Engineer: The target is an ester cyclase from Pseudorhodoferax sp. Leaf265: MVTDTTDLGEAAKAVIRRNTAEVQGGGNWALFDELFADEFLDHTPQPHCTPDKAGALGLYKKLREAFPDFHAVIHWQRADGDVVTTFKTYHGTHQGDFLGIPASGKSIQFETVDAMRVQGGKITEHWGVANLYSVLTQLDALPR

The starting design is a 64-residue minibinder: MTFKEQMREFIEEFAENIPDGAARDIVDILQRFVEEVLEEFGFDDDDDDDERFERLFELIFYSF

Co-folded model of the target and the binder:
Amino acid sequence: MVTDTTDLGEAAKAVIRRNTAEVQGGGNWALFDELFADEFLDHTPQPHCTPDKAGALGLYKKLREAFPDFHAVIHWQRADGDVVTTFKTYHGTHQGDFLGIPASGKSIQFETVDAMRVQGGKITEHWGVANLYSVLTQLDALPR
Amino acid sequence: MTFKEQMREFIEEFAENIPDGAARDIVDILQRFVEEVLEEFGFDDDDDDDERFERLFELIFYSF
């Protein structure tokens, strides 16, 4: 009868997992264009990014430039309607500029939690926080 | 306003803009991030270094 592929919550989780693994972790920009709605809105954009699809793409490319091995481990996902909350740890080796900090060669990891709305198989909205304090600590870049 | 009070207000305002089904999980984790900062900087009743607080506040939430 109805399979898990018709469960909107599980389908939404799968879209986000593909974004996390293949776009963020793999640099598959064609897939980014497929997975993100043209009207995508980021409610919590990074200060240097526009709150739209172009801004998200720019951020993802900058992250891979700073951390060519950038990837995530997802700890859990929860769905409520068409909104998926994901808690994950990103990993990377600091080989390019990040937050104005020149490449250090250090391995870093940081936790994020975000919510994404998925409609019609596409990501339409994002809310999120990242533990940047932890990144700056690992890079020995906290101000004194 | 103290650093802890500013963090609480930020968390409350942030939560208002998140869909209800996600807000609790995100707030719980954000609170843990904030607690990590508070432990590292050792805020107590005798510490009202506003400049140190301002630098910390910008760093924690610059990504927003």
């Amino acid at each position: 009868m109805v399979t898990d592929t018709t469960d909107l919550g599980e389908a939404a989780k799968a879209v986000i997992r593909r974004n996390t693994a293949e776009v963020q972790g793999g640099g598959n920009w064609a897939l980014f264009d497929e997975l993100f709605a043209d009207e995508f809105l980021d409610h919590t954009p990074q200060p240097h990014c526009t709150p739209d699809k172009a801004g998200a793409l720019g951020l993802y490319k900058k992250l891979r430039e700073a951390f060519p091995d950038f990837h995530a481990v997802i700890h859990w996902q929860r769905a409520d309607g068409d909104v998926v909350t994901t808690f994950k740890t990103y990993h990377g080796t600091h080989q390019g500029d990040f937050l104005g900090i020149p490449a250090s060669g250090k391995s870093i990891q940081f936790e994020t939690v975000d919510a994404m709305r998925v409609q019609g198989g596409k990501i339409t909205e994002h809310w999120g926080v990242a533990n940047l304090y932890s990144v700056l600590t690992q890079l020995d870049a906290l101000p004194r | 306003m103290t650093f802890k009070e500013q963090m609480r207000e930020f968390i409350e305002e942030f939560a208002e803009n998140i869909p209800d089904g996600a807000a609790r999980d995100i707030v719980d984790i954000l609170q843990r991030f904030v607690e990590e900062v508070l432990e590292e900087f050792g805020f107590d009743d005798d510490d009202d270094d506003d400049e140190r607080f301002e630098r910390l506040f910008e760093l924690i939430f610059y990504s927003f």

Where does it sit?

Analyst: The binder's second helix lies across target strands bearing Trp76, Val113 and Val129. Its first helix reaches target Trp127, its third approaches target Tyr133 and Pro143, and its tail meets the target's Gln46 loop. All structures and outcomes here are computed predictions, not measurements.

Engineer: What happens with binder substitutions Ile18 to Leu, Ser63 to Asn and Phe64 to Leu?

Analyst: Ile18 touches target Trp127, Ser63's backbone hydrogen-bonds to target Gln46, and Phe64 has no stable partner. The modelled interface is essentially unchanged, so the start remains the parent sequence. Those contacts survive, and Leu64 reaches target Gln46 and Ala130 without evident benefit.

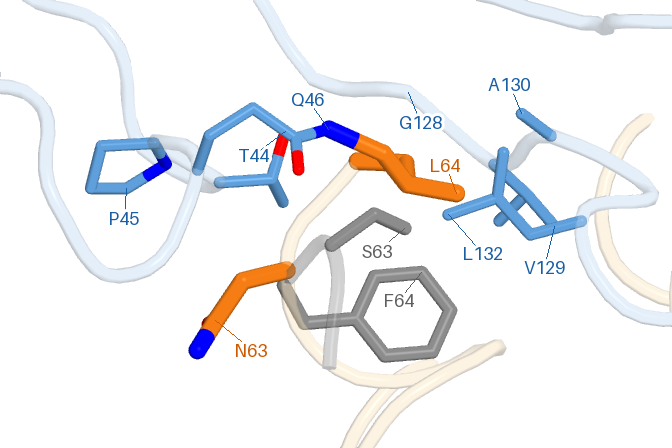
Phe64 to Leu and Ser63 to Asn near target Gln46 and Ala130, with old side chains gray, new ones orange and target residues blue. The close-ups each come from a single predicted structure, whose polar contacts are dashed; the text goes by what most predictions agree on, which may be fewer bonds.

Engineer: And Pro19 to Phe, Tyr62 to Arg and Phe64 to Val?

Analyst: Loop residue Pro19 rests on target Val83 and Trp127, and Tyr62 on target Pro47. The calculation strongly disfavors this variant. The tail gains contacts, but Phe19 shifts to target Ala115 and the first helix loses contacts, suggesting that rigid proline helps position it.

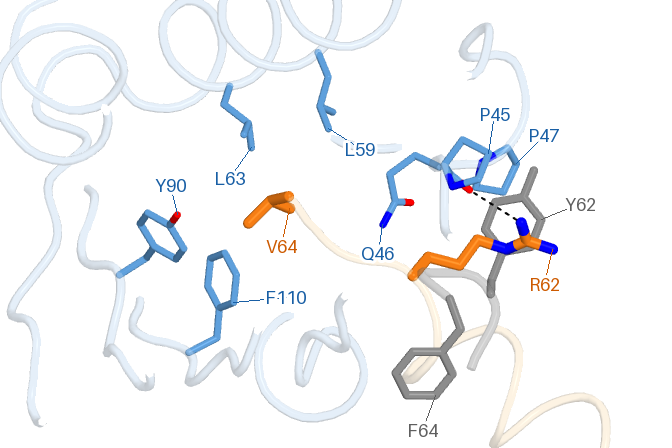
Phe64 to Val and Tyr62 to Arg near target Pro47, Tyr90 and Phe110.

Engineer: What about Leu30 to Lys, Glu36 to Arg and Leu59 to Phe?

Analyst: These helical residues meet target Val129, Asn131 and Tyr133, and Leu136 and Pro143, respectively. The modelled interface deteriorates. Phe59 finds target Leu132, but Arg36 loses its partners and Lys30 sets a charged residue against nonpolar valine, either of which could hurt.

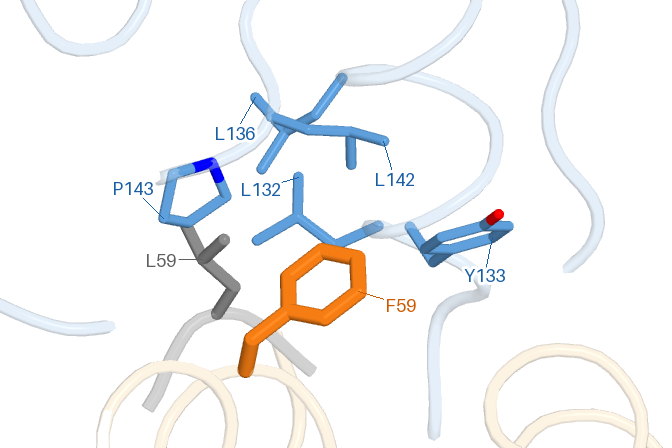
Leu59 to Phe near target Leu132, Leu136 and Pro143.

Engineer: How do Tyr62 to His and Ser63 to Gly fare?

Analyst: These tail residues contact target Pro47 and Gln46. The pair is favored and enters the parent sequence. His62 hydrogen-bonds to target Pro45's backbone and pairs its own backbone with target Ala130, while Gly63 pairs with the backbones of target Thr44 and Gly128. Smaller residues probably let the tail settle closer.

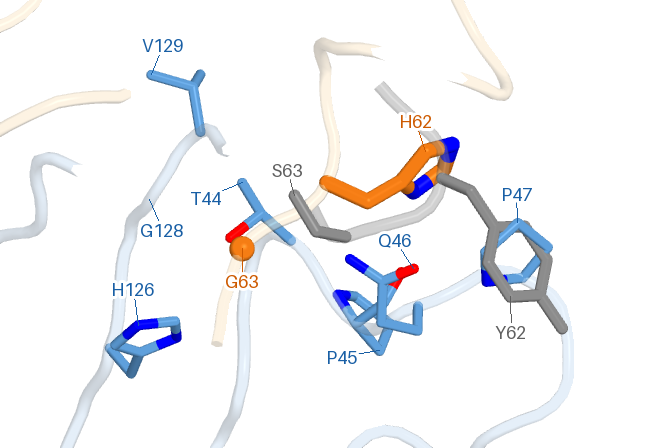
Tyr62 to His and Ser63 to Gly near target Thr44, Pro45 and Gly128.

Engineer: And Asp25 to Asn with Glu36 to Arg?

Analyst: On the second helix, Asp25 forms a salt bridge with target Arg78, and Glu36 hydrogen-bonds to target Asn131. This variant is disfavored. Asn25 reduces the bridge to a hydrogen bond, and Arg36 pairs with target Glu111 while binder Arg32 loses that partner. Charge pairing seems poorer overall.

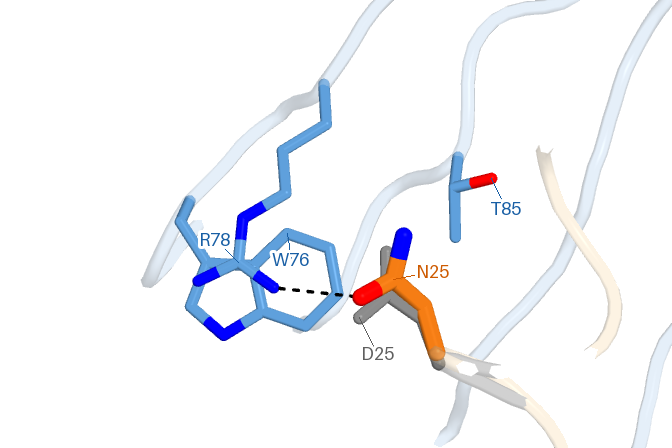
Asp25 to Asn beside target Trp76 and Arg78.

Engineer: What of Val37 to Arg, Ile60 to Leu and Phe64 to Ile?

Analyst: Val37 touches target Tyr133, Ile60's backbone bonds to target Ala130, and Phe64 now occupies a pocket including target Leu63, Tyr90 and Phe110. The modelled interface improves, and all three carry forward. Arg37 hydrogen-bonds to target Thr137, Leu60 meets target Asn131 and Tyr133, and Ile64 adds target Thr112. Better nonpolar fit may contribute, though no substitution is isolated.

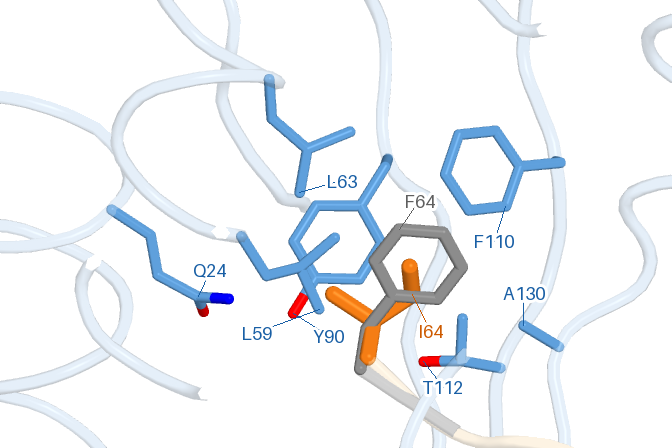
Phe64 to Ile among target Leu63, Tyr90, Phe110 and Thr112.

Engineer: How about Ile18 to Asn, Asp25 to Ala and Glu40 to Ile?

Analyst: Ile18 lies against target Trp127, Asp25 pairs with target Arg78, and Glu40 has no consistent contact. The variant is strongly disfavored. Its placement is too uncertain to describe contacts, though removing both a nonpolar contact and a salt bridge is a plausible cause.

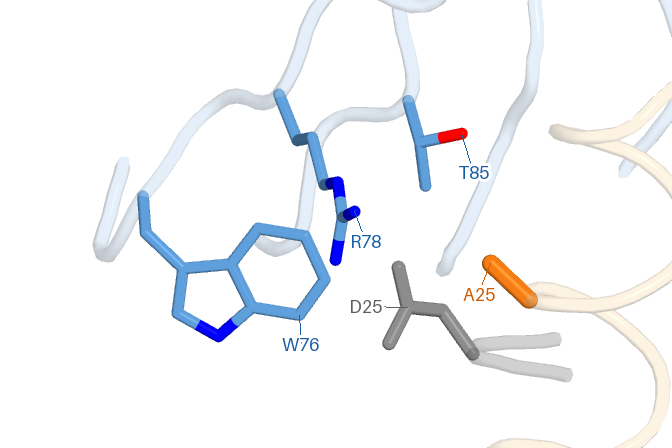
Asp25 to Ala near target Trp76 and Arg78.

Engineer: And Arg32 to Tyr, Phe41 to Leu and Ile64 to Phe?

Analyst: Arg32 bridges to target Glu111, Phe41 grazes target Tyr133, and Ile64 fills the pocket. The modelled interface deteriorates sharply. Leu41 stays marginal and Phe64 still enters the pocket, but neutral Tyr32 cannot keep the salt bridge, which may explain part of the loss.

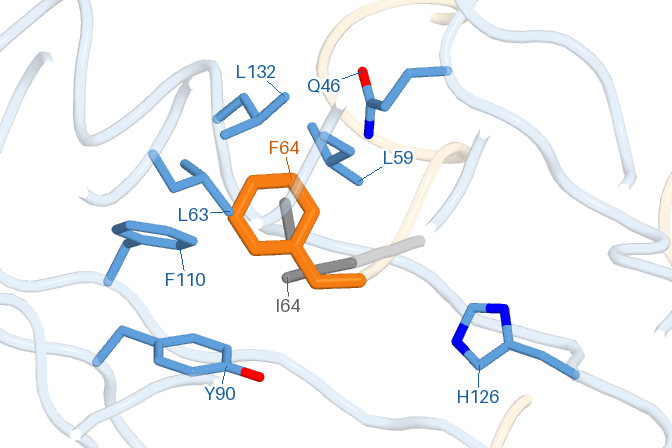
Ile64 to Phe among target Leu63, Tyr90 and Phe110.

Engineer: What about Asp25 to Glu, Arg55 to Ala and Leu59 to Ile?

Analyst: Asp25 pairs with target Arg78. On the third helix, Arg55 touches target Tyr133 and Pro143, and Leu59 sits against target Leu132, Tyr133 and Leu136. The calculation disfavors this set. Glu25 keeps the bridge, so likelier costs are Ala55 losing contact and Ile59 lacking leucine's backbone bond to target Leu132.

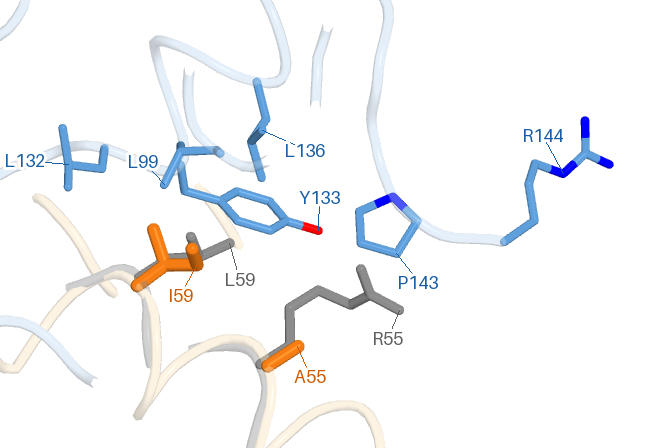
Leu59 to Ile and Arg55 to Ala near target Leu132, Tyr133 and Pro143.

Engineer: And Asn17 to Lys, Arg37 to Val and Phe41 to Gln?

Analyst: Asn17's backbone bonds to target Trp127, Arg37 contacts target Tyr133 and Thr137, and Phe41 skims that tyrosine. This variant is favored and becomes the parent sequence. Lys17 keeps the backbone bond, and Val37 still touches the tyrosine. Binder Gln41 and Glu40 now hydrogen-bond to it, while Glu36 regains target Asn131. Polar partners seem to suit this patch.

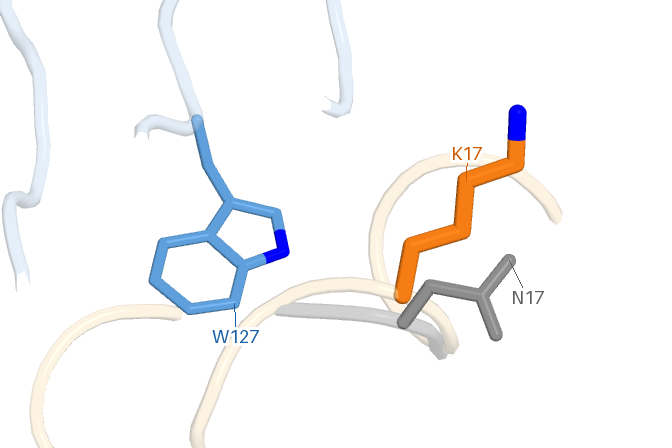
Asn17 to Lys beside target Trp127.

Engineer: How do Glu36 to Lys, Phe61 to Met and Gly63 to Lys fare?

Analyst: Glu36 engages target Asn131 and Tyr133, Phe61 brushes target Val129, and Gly63 bonds to target Thr44, Gln46 and Gly128. The modelled interface deteriorates. Lys36 loses the hydrogen bond, and neither Met61 nor Lys63 holds a contact. Lysine probably cannot fit where glycine sits.

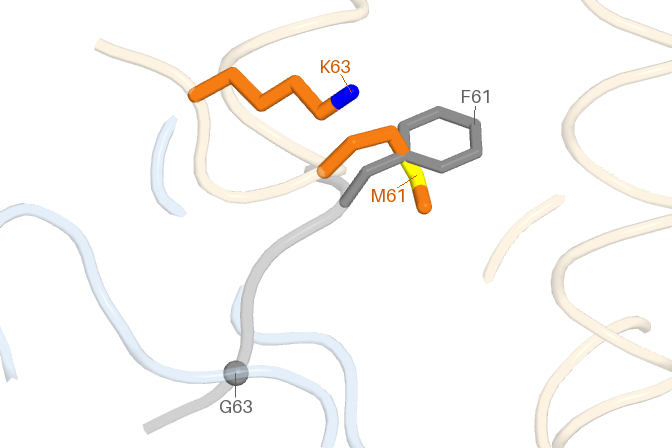
Gly63 to Lys and Phe61 to Met, with no target residue close enough to draw.

Engineer: What of Arg32 to His with Gly63 to Tyr?

Analyst: Arg32 pairs with target Glu111, and Gly63 lies against the target backbone. The pair is disfavored. His32 drops the salt bridge, while Tyr63 trades backbone bonds for contact with target Gln46 and Leu132. Binder His62 also loses target Ala130, suggesting a displaced tail.

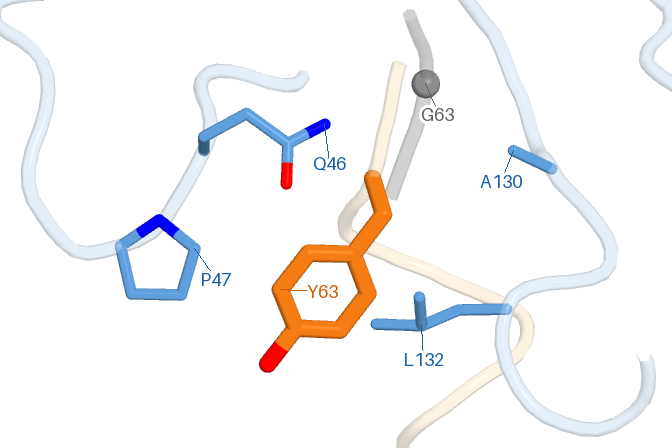
Gly63 to Tyr near target Gln46 and Leu132.

Engineer: And Ile18 to Thr with Phe61 to Leu?

Analyst: Ile18 touches target Trp127, while Phe61 only skirts target Thr44, Gly128 and Val129. The calculation shows little difference, and the parent sequence stays. Both replacements keep those contacts, so these loop positions appear to have some latitude.

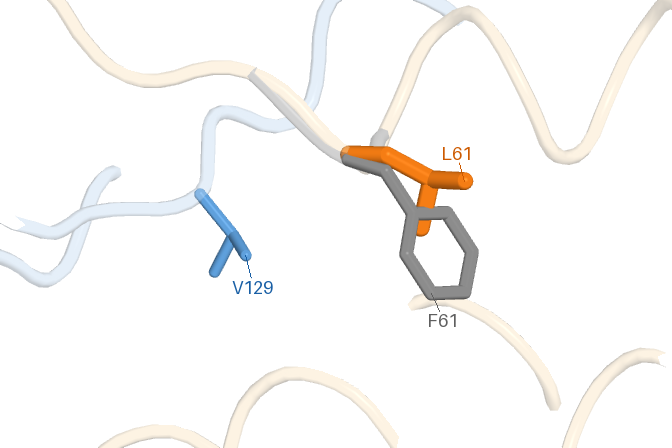
Phe61 to Leu beside target Val129.

Engineer: What about Phe14 to Ser, Glu36 to Val and Gly63 to Ala?

Analyst: Phe14, on the first helix, covers target Thr44 and Val129. Glu36 bonds to target Asn131, and Gly63 to target Thr44, Gln46 and Gly128. The calculation disfavors the variant. Ser14 loses contact, Val36 loses its hydrogen bond, and Ala63 touches target Gly128 without bonding to it. Any of these could contribute.

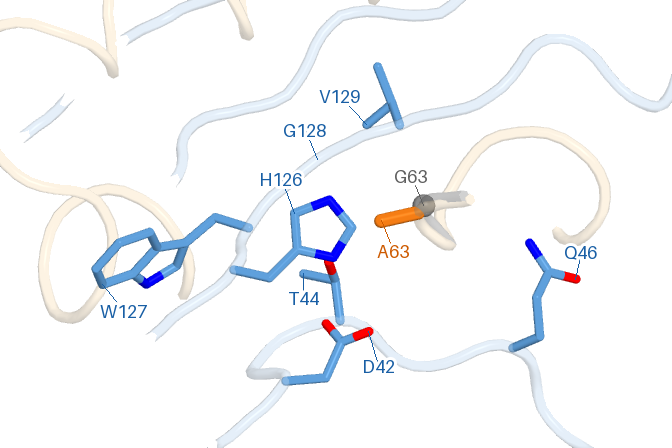
Gly63 to Ala near target Thr44, Gln46 and Gly128.

Engineer: And Glu40 to Gln with Arg52 to Met?

Analyst: Glu40 hydrogen-bonds to target Tyr133, and Arg52 leans on target Arg144. The modelled interface holds about level, leaving the parent sequence in place. Gln40 just reaches target Thr137, Met52 has no regular partner, and binder Glu36 loses its contacts. The contacts do not explain why this costs so little.

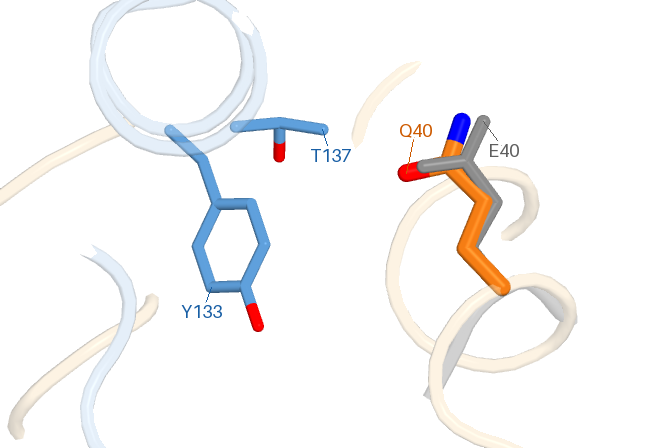
Glu40 to Gln near target Tyr133 and Thr137.

Engineer: How about Phe33 to Leu, Gln41 to Tyr and Gly63 to Leu?

Analyst: Phe33, midway along the second helix, spans target Glu111 and Val129 through Asn131. Gln41 bonds to target Tyr133, and Gly63 to the target backbone. The modelled interface deteriorates greatly. Leu33 scarcely reaches the target, while Tyr41 and binder Leu63 touch it without hydrogen bonds. Lost aromatic coverage probably compounds the polar losses.

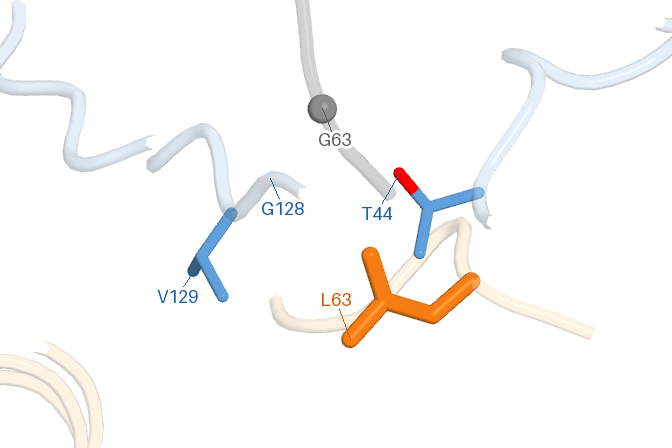
Gly63 to Leu near target Thr44, Gly128 and Val129.

Engineer: What of Ile26 to Leu, Glu40 to Val and Gln41 to Leu?

Analyst: Ile26 rests on target Val113, Asp114 and Val129, and the others hydrogen-bond to target Tyr133. This set is disfavored. Leu26 exchanges target Val129 for Trp127, which binder Ile18 loses, and the nonpolar side chains at 40 and 41 cannot hydrogen-bond. Both effects may matter.

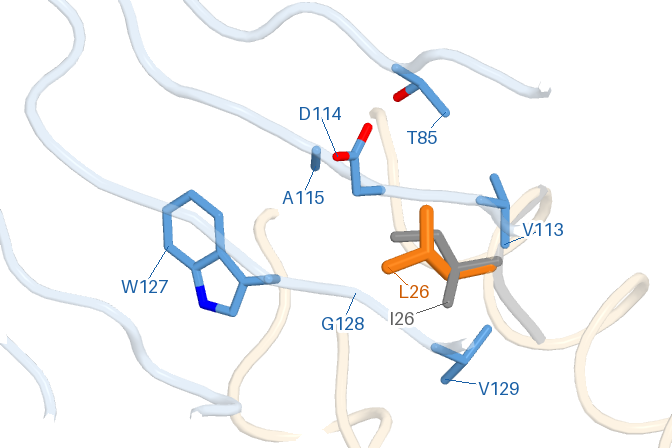
Ile26 to Leu near target Val113, Trp127 and Val129.

Engineer: And Arg55 to His, Leu56 to Met and Gly63 to Gln?

Analyst: Arg55 bonds to target Arg144's backbone, Leu56 touches target Pro143, and Gly63 bonds to target Thr44, Gln46 and Gly128. The calculation strongly disfavors this variant. His55 and Met56 find target Pro143 and Tyr133, respectively. Gln63 moves to target Pro47 and Leu132, and both it and binder Leu60 lose backbone bonds, again suggesting an unseated tail.

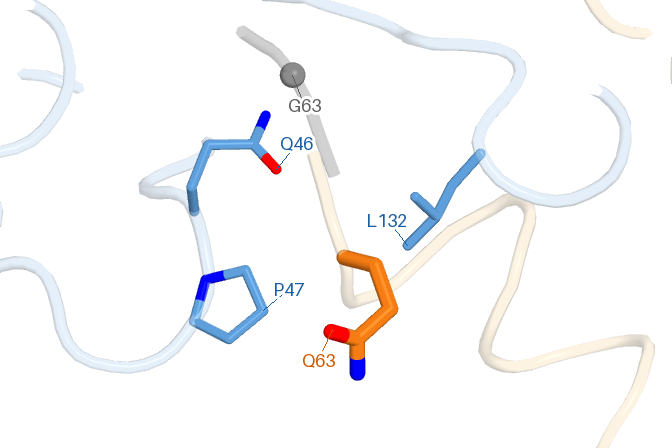
Gly63 to Gln near target Pro47 and Leu132.

Engineer: What about Arg52 to Ser with His62 to Phe?

Analyst: Arg52 touches target Arg144, and His62 hydrogen-bonds to target Pro45, Gln46 and Ala130. The modelled interface deteriorates sharply. Ser52 loses contact, while Phe62 reaches target Leu132 but keeps only the Gln46 bond. Since the Met52 variant tolerates losing target Arg144, replacing histidine's polar ring is the likelier cause.

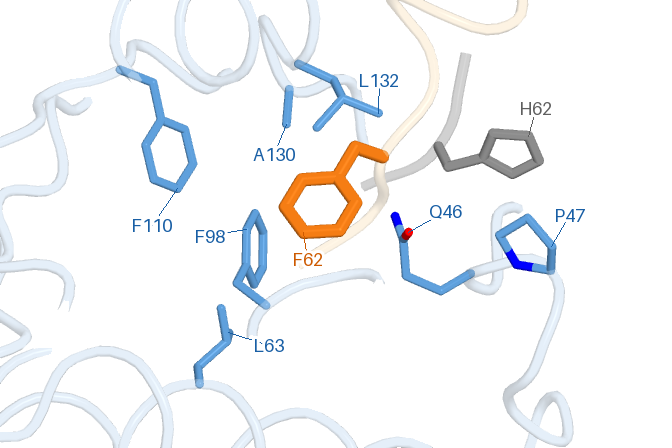
His62 to Phe near target Gln46, Ala130 and Leu132.

Engineer: Which design comes out best overall?

Analyst: The one carrying Lys17, Gln41, Leu60, His62, Gly63 and Ile64, which is strongly favored over the start and has a confidently predicted interface: MTFKEQMREFIEEFAEKIPDGAARDIVDILQRFVEEVLEEQGFDDDDDDDERFERLFELLFHGI

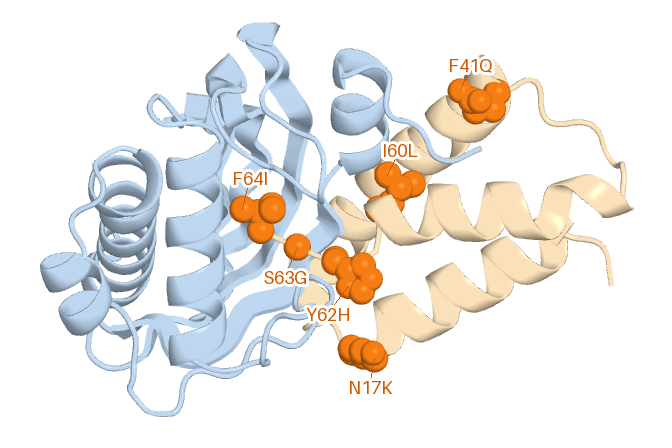
The final complex, with the target pale blue, the binder pale orange and side chains that differ from the start as orange spheres.

Engineer: What does this target want from a binder?

Analyst: The predictions favor a close-fitting tail: histidine at 62 for hydrogen bonding, glycine at 63 for backbone pairing, and a nonpolar residue such as isoleucine at 64 for the target's Tyr90 and Phe110 pocket. Favored designs keep nonpolar contacts through binder Phe14, Pro19, Ile26, Leu30, Phe33, Leu59 and Leu60. They also place an acid at 25 opposite target Arg78, arginine at 32 opposite target Glu111, and glutamine at 41 beside target Tyr133.

Binder positions 18, 40, 52 and 61 tolerate some change. The predictions argue against any side chain at 63, phenylalanine at 62, positive charge at 36, and neutralizing either salt bridge. Because every variant combines substitutions, these preferences for individual positions remain inferences.